The target was the HigA-family addiction module antidote protein from Brevundimonas, or possibly one domain of it: MKRVVYPDRIQYRWTETDQVAKLAFPAHPGEIIRDEVLPAFGLSIVEVADALNVARPGFNNMLNGKRALTHEMALKIEAAFGVSAEMLTVAQNEYDLARARSRAREITAGIRKRAPFAA

The starting binder was a nanobody: QVQLQESGGGLVQAGGSLRLSCVASGRSVSDNLMVWFRQAPGKERKFVAAIMTDIINYAESVKGRFTISRDNAKNTVHLQMNSLKPEDTAVYYCHSIDFRRGASYWGKGTQVTVSS

Co-folded model of the target and the binder:
């Protein structure tokens, strides 16, 4: 049976400094779903995992940012919530690129810049 | 950067109506989760209403009296508040969650005061 959870029973934890935003590091889309979407619509992780026909441990890992939000998952979430699968996959790509950029010096070690037409 | 500006608050008698607007600038918020919160003096911010795509949710205390809507052409979210009660008195805040950028934004708030 679906539990109806109305958000006035869900307390958002706001930092005492509203000037602290996630401007320098995009959040994993799973974490946004966990922290913003599920509470805003009063949904539990169990309800959503069941509705998406996905195993709970893997779904939890995605919500915790431990696994990527895949294209298949994006389509399932689109079917359930109407959130664009393209938007979700872009969000995952932005997160992945931001993490790679934090390691850019290591990743690009030894790479030499080439002239634009050197092909 | 997105900036959010609420408007439409004021003083109204119980039973009256107000229409709040949240105008976004900087970027389109048409794909964002948009949420209204309210905060009474000395209390925590409480959820009022949310809209994302075609999905809408309301706090039980406002269901049937408040209507959230979106005007993407004007990059604006509205909260129509009918049958206002003194307990609706609060500062109302607009909150926007940008999935693509993993960021969220708050407006400065607009005061709503409902006199008995």
């Amino acid at each position: 049976m679906k539990r109806v959870v109305y958000p006035d029973r869900i307390q958002y934890r706001w930092t005492e400094t509203d000037q602290v935003a996630k401007l320098a590091f995009p959040a994993h889309p799973g974490e946004i779903i966990r922290d913003e979407v599920l509470p805003a619509f009063g949904l539990s992780i169990v309800e959503v995992a069941d509705a998406l026909n996905v195993a709970r441990p893997g779904f939890n890992n995605m919500l915790n940012g431990k696994r990527a939000l895949t294209h298949e998952m994006a389509l399932k979430i689109e079917a359930a919530f109407g959130v664009s699968a393209e938007m979700l996959t872009v969000a995952q790509n932005e997160y992945d690129l931001a993490r790679a950029r934090s390691r850019a010096r290591e990743i690009t070690a030894g790479i030499r810049k080439r002239a634009p037409f050197a092909a | 950067q997105v900036q959010l500006q609420e408007s439409g608050g004021g003083l109204v008698q119980a039973g009256g109506s107000l229409r709040l607007s949240c105008v976004a600038s900087g970027r389109s918020v048409s794909d964002n989760l948009m949420v209204w919160f309210r905060q009474a003096p000395g209390k925590e911010r409480k959820f009022v209403a949310a809209i994302m795509t075609d999905i809408i949710n309301y706090a039980e205390s406002v269901k049937g009296r408040f209507t959230i809507s979106r005007d993407n052409a004007k990059n604006t979210v509205h909260l129509q508040m009918n049958s206002l009660k003194p307990e609706d008195t609060a500062v109302y805040y607009c909150h926007s969650i940008d999935f693509r950028r993993g960021a969220s934004y708050w407006g400065k708030g607009t005061q709503v005061t409902v006199s008995s």

The site was a largely helical, hydrophobic surface. The binder's CDR1 and CDR2 gathered around the target's Val37, Ala40 and Phe41, while CDR3 reached toward Ile32, Ile33, Met87 and Leu88. Numbering runs sequentially along each chain, without an antibody scheme.

Every structure and outcome here reflects a computer model's assessment of the interface, and none was measured in a laboratory. Each candidate was made from, and compared with, the best design so far, called the parent.

## Candidate 1: I55S

The binder's Ile55, in CDR2, lay against the target's Phe41 and Phe81. Changing it to serine gave a predicted loss, and the starting design remained the parent. The candidate could not be placed reliably on the target. A small polar side chain was probably a poor substitute for a hydrocarbon beside two aromatic rings.

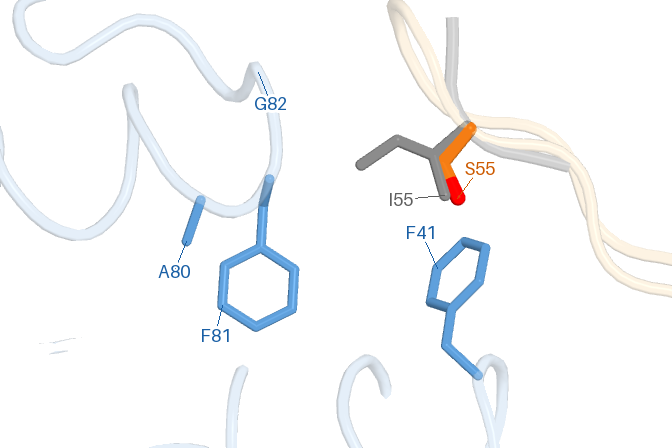
I55S overlaid on the parent's pose near the target's Phe41 and Phe81, with the old side chain gray, the new one orange and target residues blue. Only one of the repeated predictions is pictured each time, with dashes for its possible hydrogen bonds; only those that persist from model to model count as bonds in the text.

## Candidate 2: D31E and A103Y

The binder's Asp31, in CDR1, only grazed the target's Met87, as Ala103 in CDR3 did the target's Lys22. The pair brought a predicted gain and was carried forward.

Glu31 now rested against Met87, and Tyr103 against Lys22. The binder's Phe99 also reached the target's Ala91, while the backbones of its Arg101 and Gly102 hydrogen-bonded to the target's Lys22 and Leu23. Longer side chains plausibly closed gaps, though neither mutation could be credited alone.

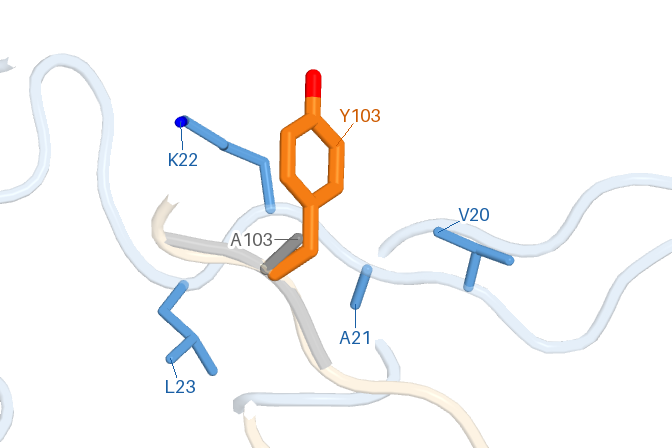
A103Y near the target's Lys22 and Leu23, with the parent overlaid on the candidate's pose.

## Candidate 3: D98Y and F99W

In CDR3, Asp98 had no consistent partner, whereas Phe99 sat among the target's Pro29, Ile32, Ile33, Val37, Met87, Leu88 and Ala91. A predicted gain followed, making this candidate the parent.

Trp99 kept most of those neighbors, exchanging Ala91 for Val83, and Tyr98 brushed the target's Ile32. The binder moved, giving up its new links to Lys22 and Leu23. Its Glu31 gained hydrogen bonds to the side chain and backbone of the target's Ser84, and its Arg101 backbone bonded to the target's Glu94. The larger indole may have filled the hydrophobic patch better, but its effect was not separated from that of Tyr98.

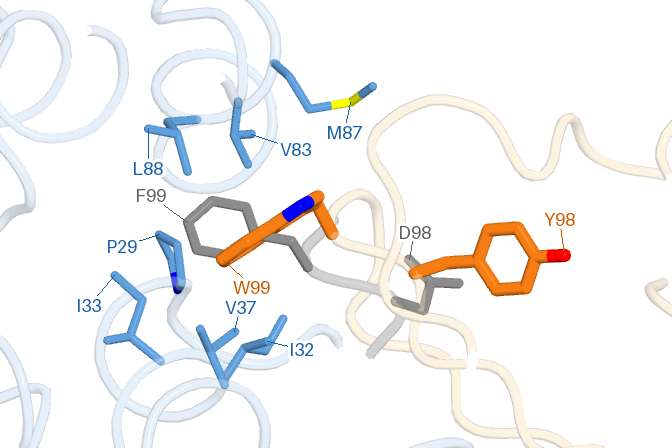
F99W and D98Y with the target's Ile32, Ile33, Val37, Val83, Met87 and Leu88.

## Candidate 4: A59N and I97N

Ala59 in CDR2 made no regular contact, and Ile97 in CDR3 leaned on the target's Glu36. The predicted loss was large, so both mutations were dropped.

Asn59 stayed out of contact, while Asn97 kept touching Glu36 and hydrogen-bonded to it. The binder shifted, adding backbone bonds to the target's Gln19 and Ala21. The contacts did not explain the loss, a reminder that extra hydrogen bonds need not improve a design.

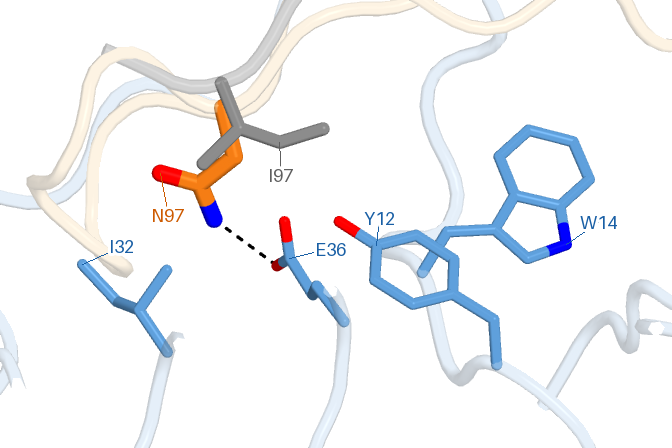
I97N near the target's Trp14, Ile32 and Glu36.

## Candidate 5: G102Q and Y105S

Both positions lay in CDR3, where Gly102 skimmed the target's Ala27 and Ile32, and Tyr105 had no lasting contact. The candidate was set aside after a predicted loss.

Gln102 only brushed the target's Leu23 and Pro26, and Ser105 found no partner. In the altered pose, the binder's Arg101 exchanged its bond to the target's Glu94 for contacts with the target's Glu31 and Ile32, and Arg100 left the target's Val90. Replacing a flexible glycine may have reshaped the loop, although Y105S could also have contributed.

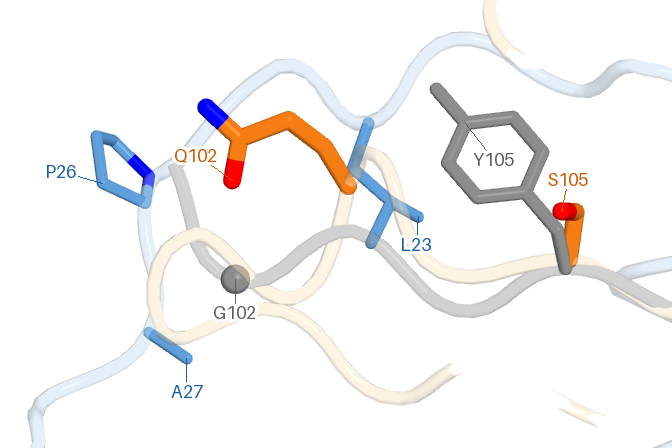
G102Q and Y105S near the target's Leu23, Pro26 and Ala27, with the parent overlaid on the candidate's pose.

## Candidate 6: D54A and S104D

Asp54 in CDR2 had no stable contact, and Ser104 in CDR3 just reached the target's Lys22. Together the mutations produced a large predicted loss and were discarded.

Neither new residue engaged the target, yet the binder moved. Its Glu31 lost the bond to the backbone of the target's Ser84, and its Arg101 lost the bond to Glu94. The effect was presumably indirect, perhaps through loop shape.

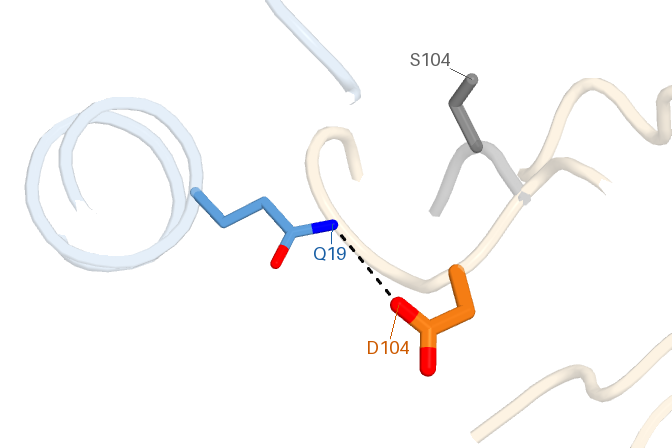
S104D and the target's Gln19, with the parent overlaid on the candidate's pose.

## Candidate 7: N57W

The binder's Asn57, in CDR2, hydrogen-bonded to the backbone of the target's Ala40 and lay against Phe41. Tryptophan here meant a large predicted loss, and the parent stood. No dependable binding arrangement emerged. The bulky ring probably could not reproduce the fit of a compact amide against the target's backbone.

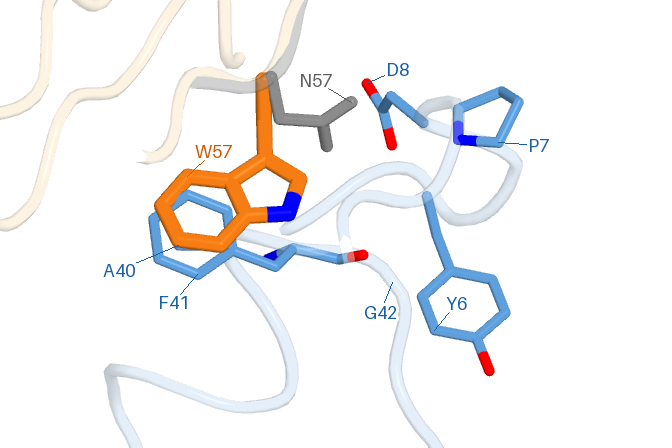
N57W overlaid on the parent's pose near the target's Pro7, Asp8, Ala40 and Phe41.

## Candidate 8: I55F and W99H

The binder's Ile55 touched the target's Phe41 and Phe81, while Trp99 occupied the hydrophobic patch around Ile33, Val37 and Leu88. This pair was rejected with a large predicted loss.

The complex was too uncertain to yield contacts. Histidine is smaller and more polar than tryptophan, and phenylalanine is bulkier than isoleucine, so either might have spoiled the fit.

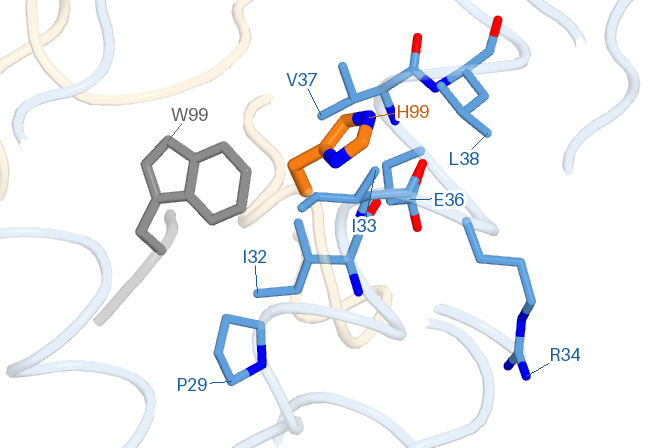
W99H overlaid on the parent's pose near the target's Pro29, Ile32, Ile33 and Val37.

## Candidate 9: I55V and H95G

Here the binder's Ile55, beside the target's Phe41 and Phe81, was shortened by one carbon, and His95, which grazed the target's Glu36, lost its side chain. A large predicted loss left the parent in place.

Val55 reached only Phe41, and Gly95 had no regular partner. As the binder shifted, its Glu31 left the target's Met87 and its Leu33 left Val37. Valine may have been too short to span both rings, though glycine could also have loosened the base of CDR3.

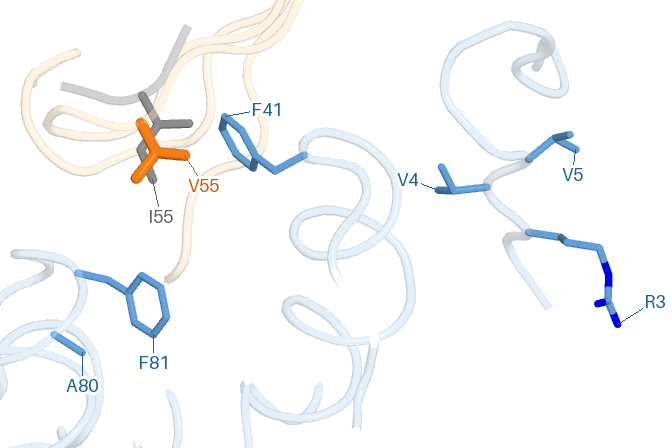
I55V near the target's Phe41, Ala80 and Phe81.

## Candidate 10: R100N and Y103S

The binder's Arg100 lay along the target's Met87, Val90 and Glu94, forming a salt bridge with the last, while Tyr103 lightly touched Leu23. The prediction was essentially unchanged, and the parent was retained.

In a shifted pose, Asn100 kept only faint contacts along that helix, and Ser103 had no consistent ones. Neither the salt bridge nor the tyrosine ring appeared essential in this setting.

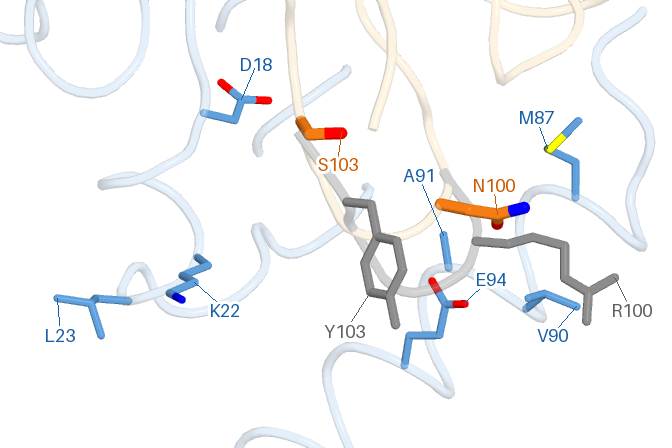
R100N and Y103S with the target's Leu23, Met87, Val90 and Glu94.

## Candidate 11: A50D and M52W

In CDR2, Ala50 met the target's Phe41, and Met52 nestled among Val37, Phe41 and Val83. The outcome was a large predicted loss, so neither mutation was kept.

The binder found no convincing position. Burying a charge beside Phe41 and replacing a flexible methionine with a rigid indole were both plausible causes.

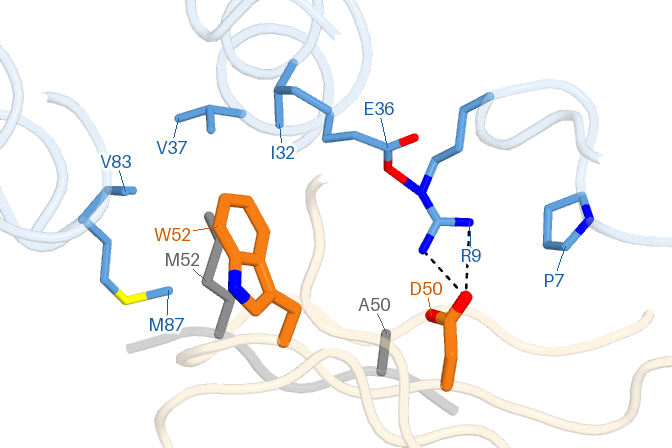
M52W and A50D near the target's Glu36, Val37, Val83 and Met87.

## Candidate 12: L33F

The binder's Leu33, in CDR1, fitted against the target's Glu36, Val37, Ala40 and Phe41. Phenylalanine caused a large predicted loss and was not adopted.

Phe33 kept the same neighbors, but the binder moved. Although its His95 gained a hydrogen bond to Glu36, its Glu31 lost both bonds to the target's Ser84 and the contact with Met87. The larger ring probably displaced CDR1, at a cost paid two residues away.

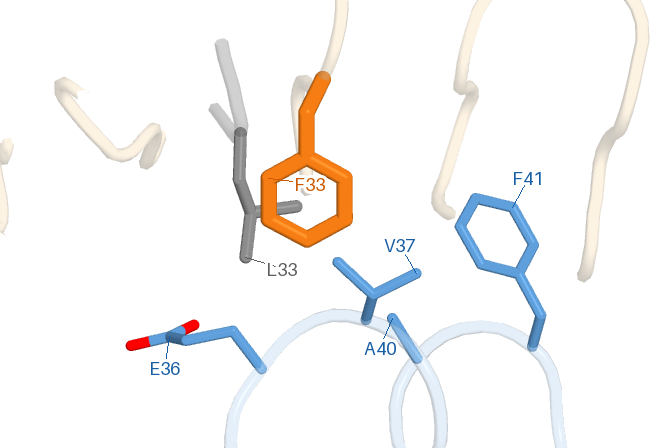
L33F with the target's Glu36, Val37, Ala40 and Phe41.

## Candidate 13: E31D and W99F

These mutations restored two starting residues. The binder's Glu31 had engaged the target's Ser84 and Met87, and Trp99 had covered the hydrophobic patch. The reversal gave a large predicted loss and was abandoned.

Asp31 still touched Met87 but made no bonds to Ser84, and Phe99 fell short of the target's Pro29 and Val83. The binder shifted, its framework meeting the target's Val4 and Val5. The extra reach of glutamate, tryptophan or both evidently mattered.

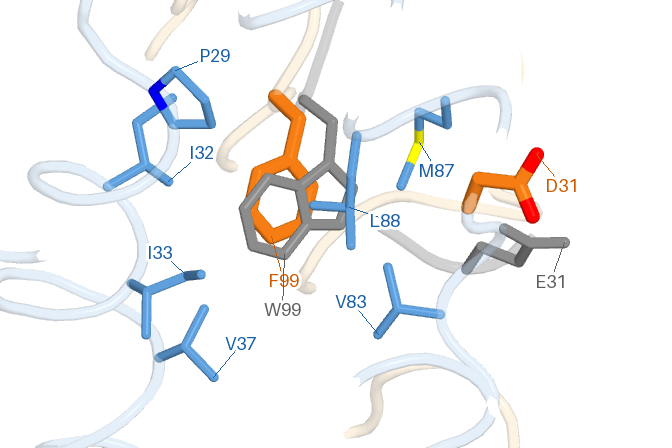
W99F and E31D with the target's Pro29, Ile33, Val37, Val83 and Met87.

## Candidate 14: D54W and N57I

The binder's Asp54 had no regular partner, while Asn57 bonded to the backbone of the target's Ala40 and touched Phe41. With a large predicted loss, this candidate went no further.

Its placement remained unresolved. Isoleucine has no side-chain hydrogen-bond donor, which suggested the missing Ala40 bond as a cause, though Trp54 could not be excluded.

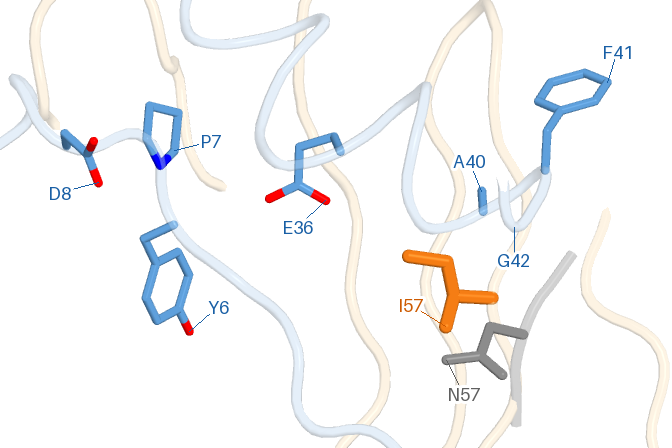
N57I near the target's Pro7, Asp8, Ala40 and Phe41.

## Candidate 15: N32D

The binder's Asn32, in CDR1, made no sustained contact with the target. Changing its amide to a carboxylate yielded a predicted gain, and this candidate became the parent.

Asp32 likewise stayed clear of the target. The binder resettled, bringing Tyr98 against the target's Met87 and releasing the Arg101 backbone from the target's Glu94. The benefit may have come from how the loops were held, but direct contacts did not account for it.

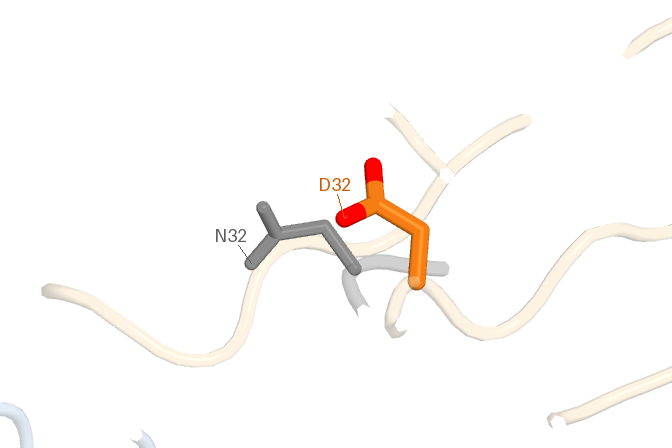
N32D, with no target residue close enough to be drawn.

## Candidate 16: L33N and S104Y

The binder's Leu33 contacted the target's Glu36, Val37, Ala40 and Phe41, and Ser104 by now had no steady partner. The mutations incurred a large predicted loss and were dropped.

No trustworthy complex was obtained. A polar amide probably suited this mostly nonpolar spot poorly, although Tyr104 may have shared the blame.

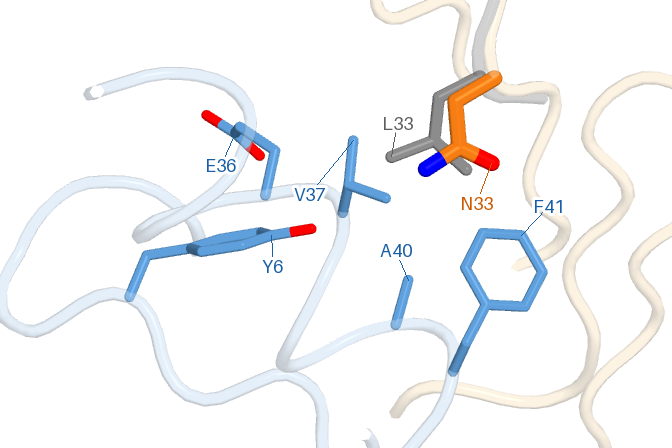
L33N overlaid on the parent's pose near the target's Glu36, Val37, Ala40 and Phe41.

## Candidate 17: N57K and Y98K

The binder's Asn57 held the target's Ala40 backbone and touched Phe41, while Tyr98 rested on Met87. Two lysines led to a large predicted loss, and the parent stayed.

Lys57 kept Phe41 but traded the Ala40 bond for a salt bridge with the target's Asp8, and Lys98 merely brushed Ile32. The binder gained contacts with the target's Gln19, while its Arg101 left Pro26 and Ala27. The new ion pair apparently did not compensate for what was given up.

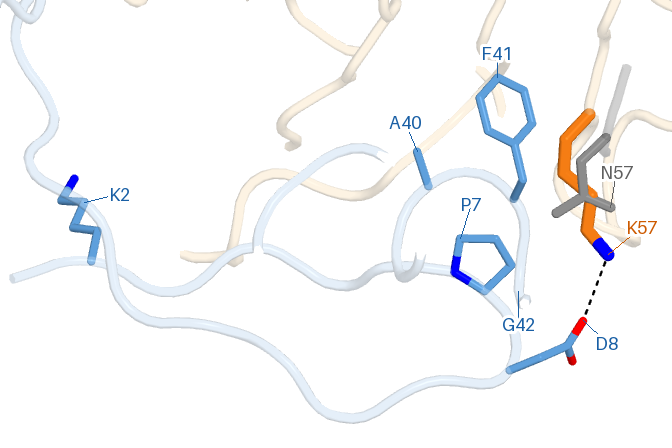
N57K near the target's Asp8, Ala40 and Phe41.

## The final design and the target's preferences

The best design was candidate 15, carrying D31E, N32D, D98Y, F99W and A103Y: QVQLQESGGGLVQAGGSLRLSCVASGRSVSEDLMVWFRQAPGKERKFVAAIMTDIINYAESVKGRFTISRDNAKNTVHLQMNSLKPEDTAVYYCHSIYWRRGYSYWGKGTQVTVSS

It showed a large predicted gain over the start, with a confidently modelled interface.

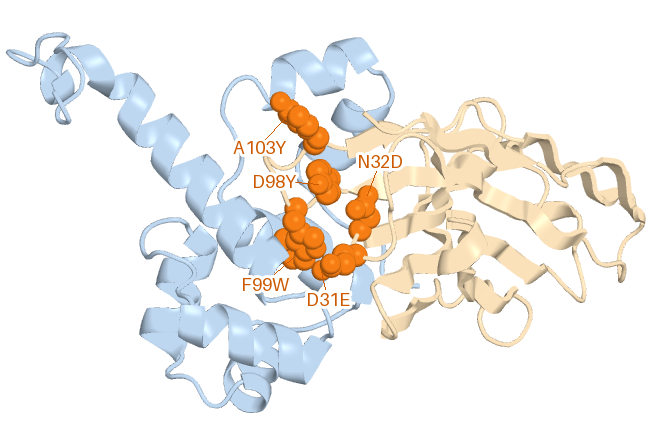
The final complex, with the target pale blue, the binder pale orange and side chains that differ from the start as orange spheres.

The predictions favored closely fitted nonpolar side chains around the target's Val37 and Phe41, supplied by the binder's Leu33, Ala50, Met52 and Ile55. In CDR3 they favored a large aromatic, Trp99, against the target's Ile32, Ile33, Val37, Val83, Met87 and Leu88, with Tyr98 alongside on Met87. Several of these preferences rested on paired mutations and were correspondingly less certain.

The favored polar residues had the right reach, with the binder's Glu31 bonding to the target's Ser84 and its Asn57 to the Ala40 backbone. Aspartate was preferred to asparagine at binder position 32 despite making no direct contact, while the salt bridge from the binder's Arg100 to the target's Glu94 appeared dispensable.

The predictions argued against adding bulk or polarity around the target's Phe41, shrinking the binder's Ile55 or Trp99, replacing its Asn57, and giving up a good hydrophobic fit for an extra hydrogen bond or ion pair.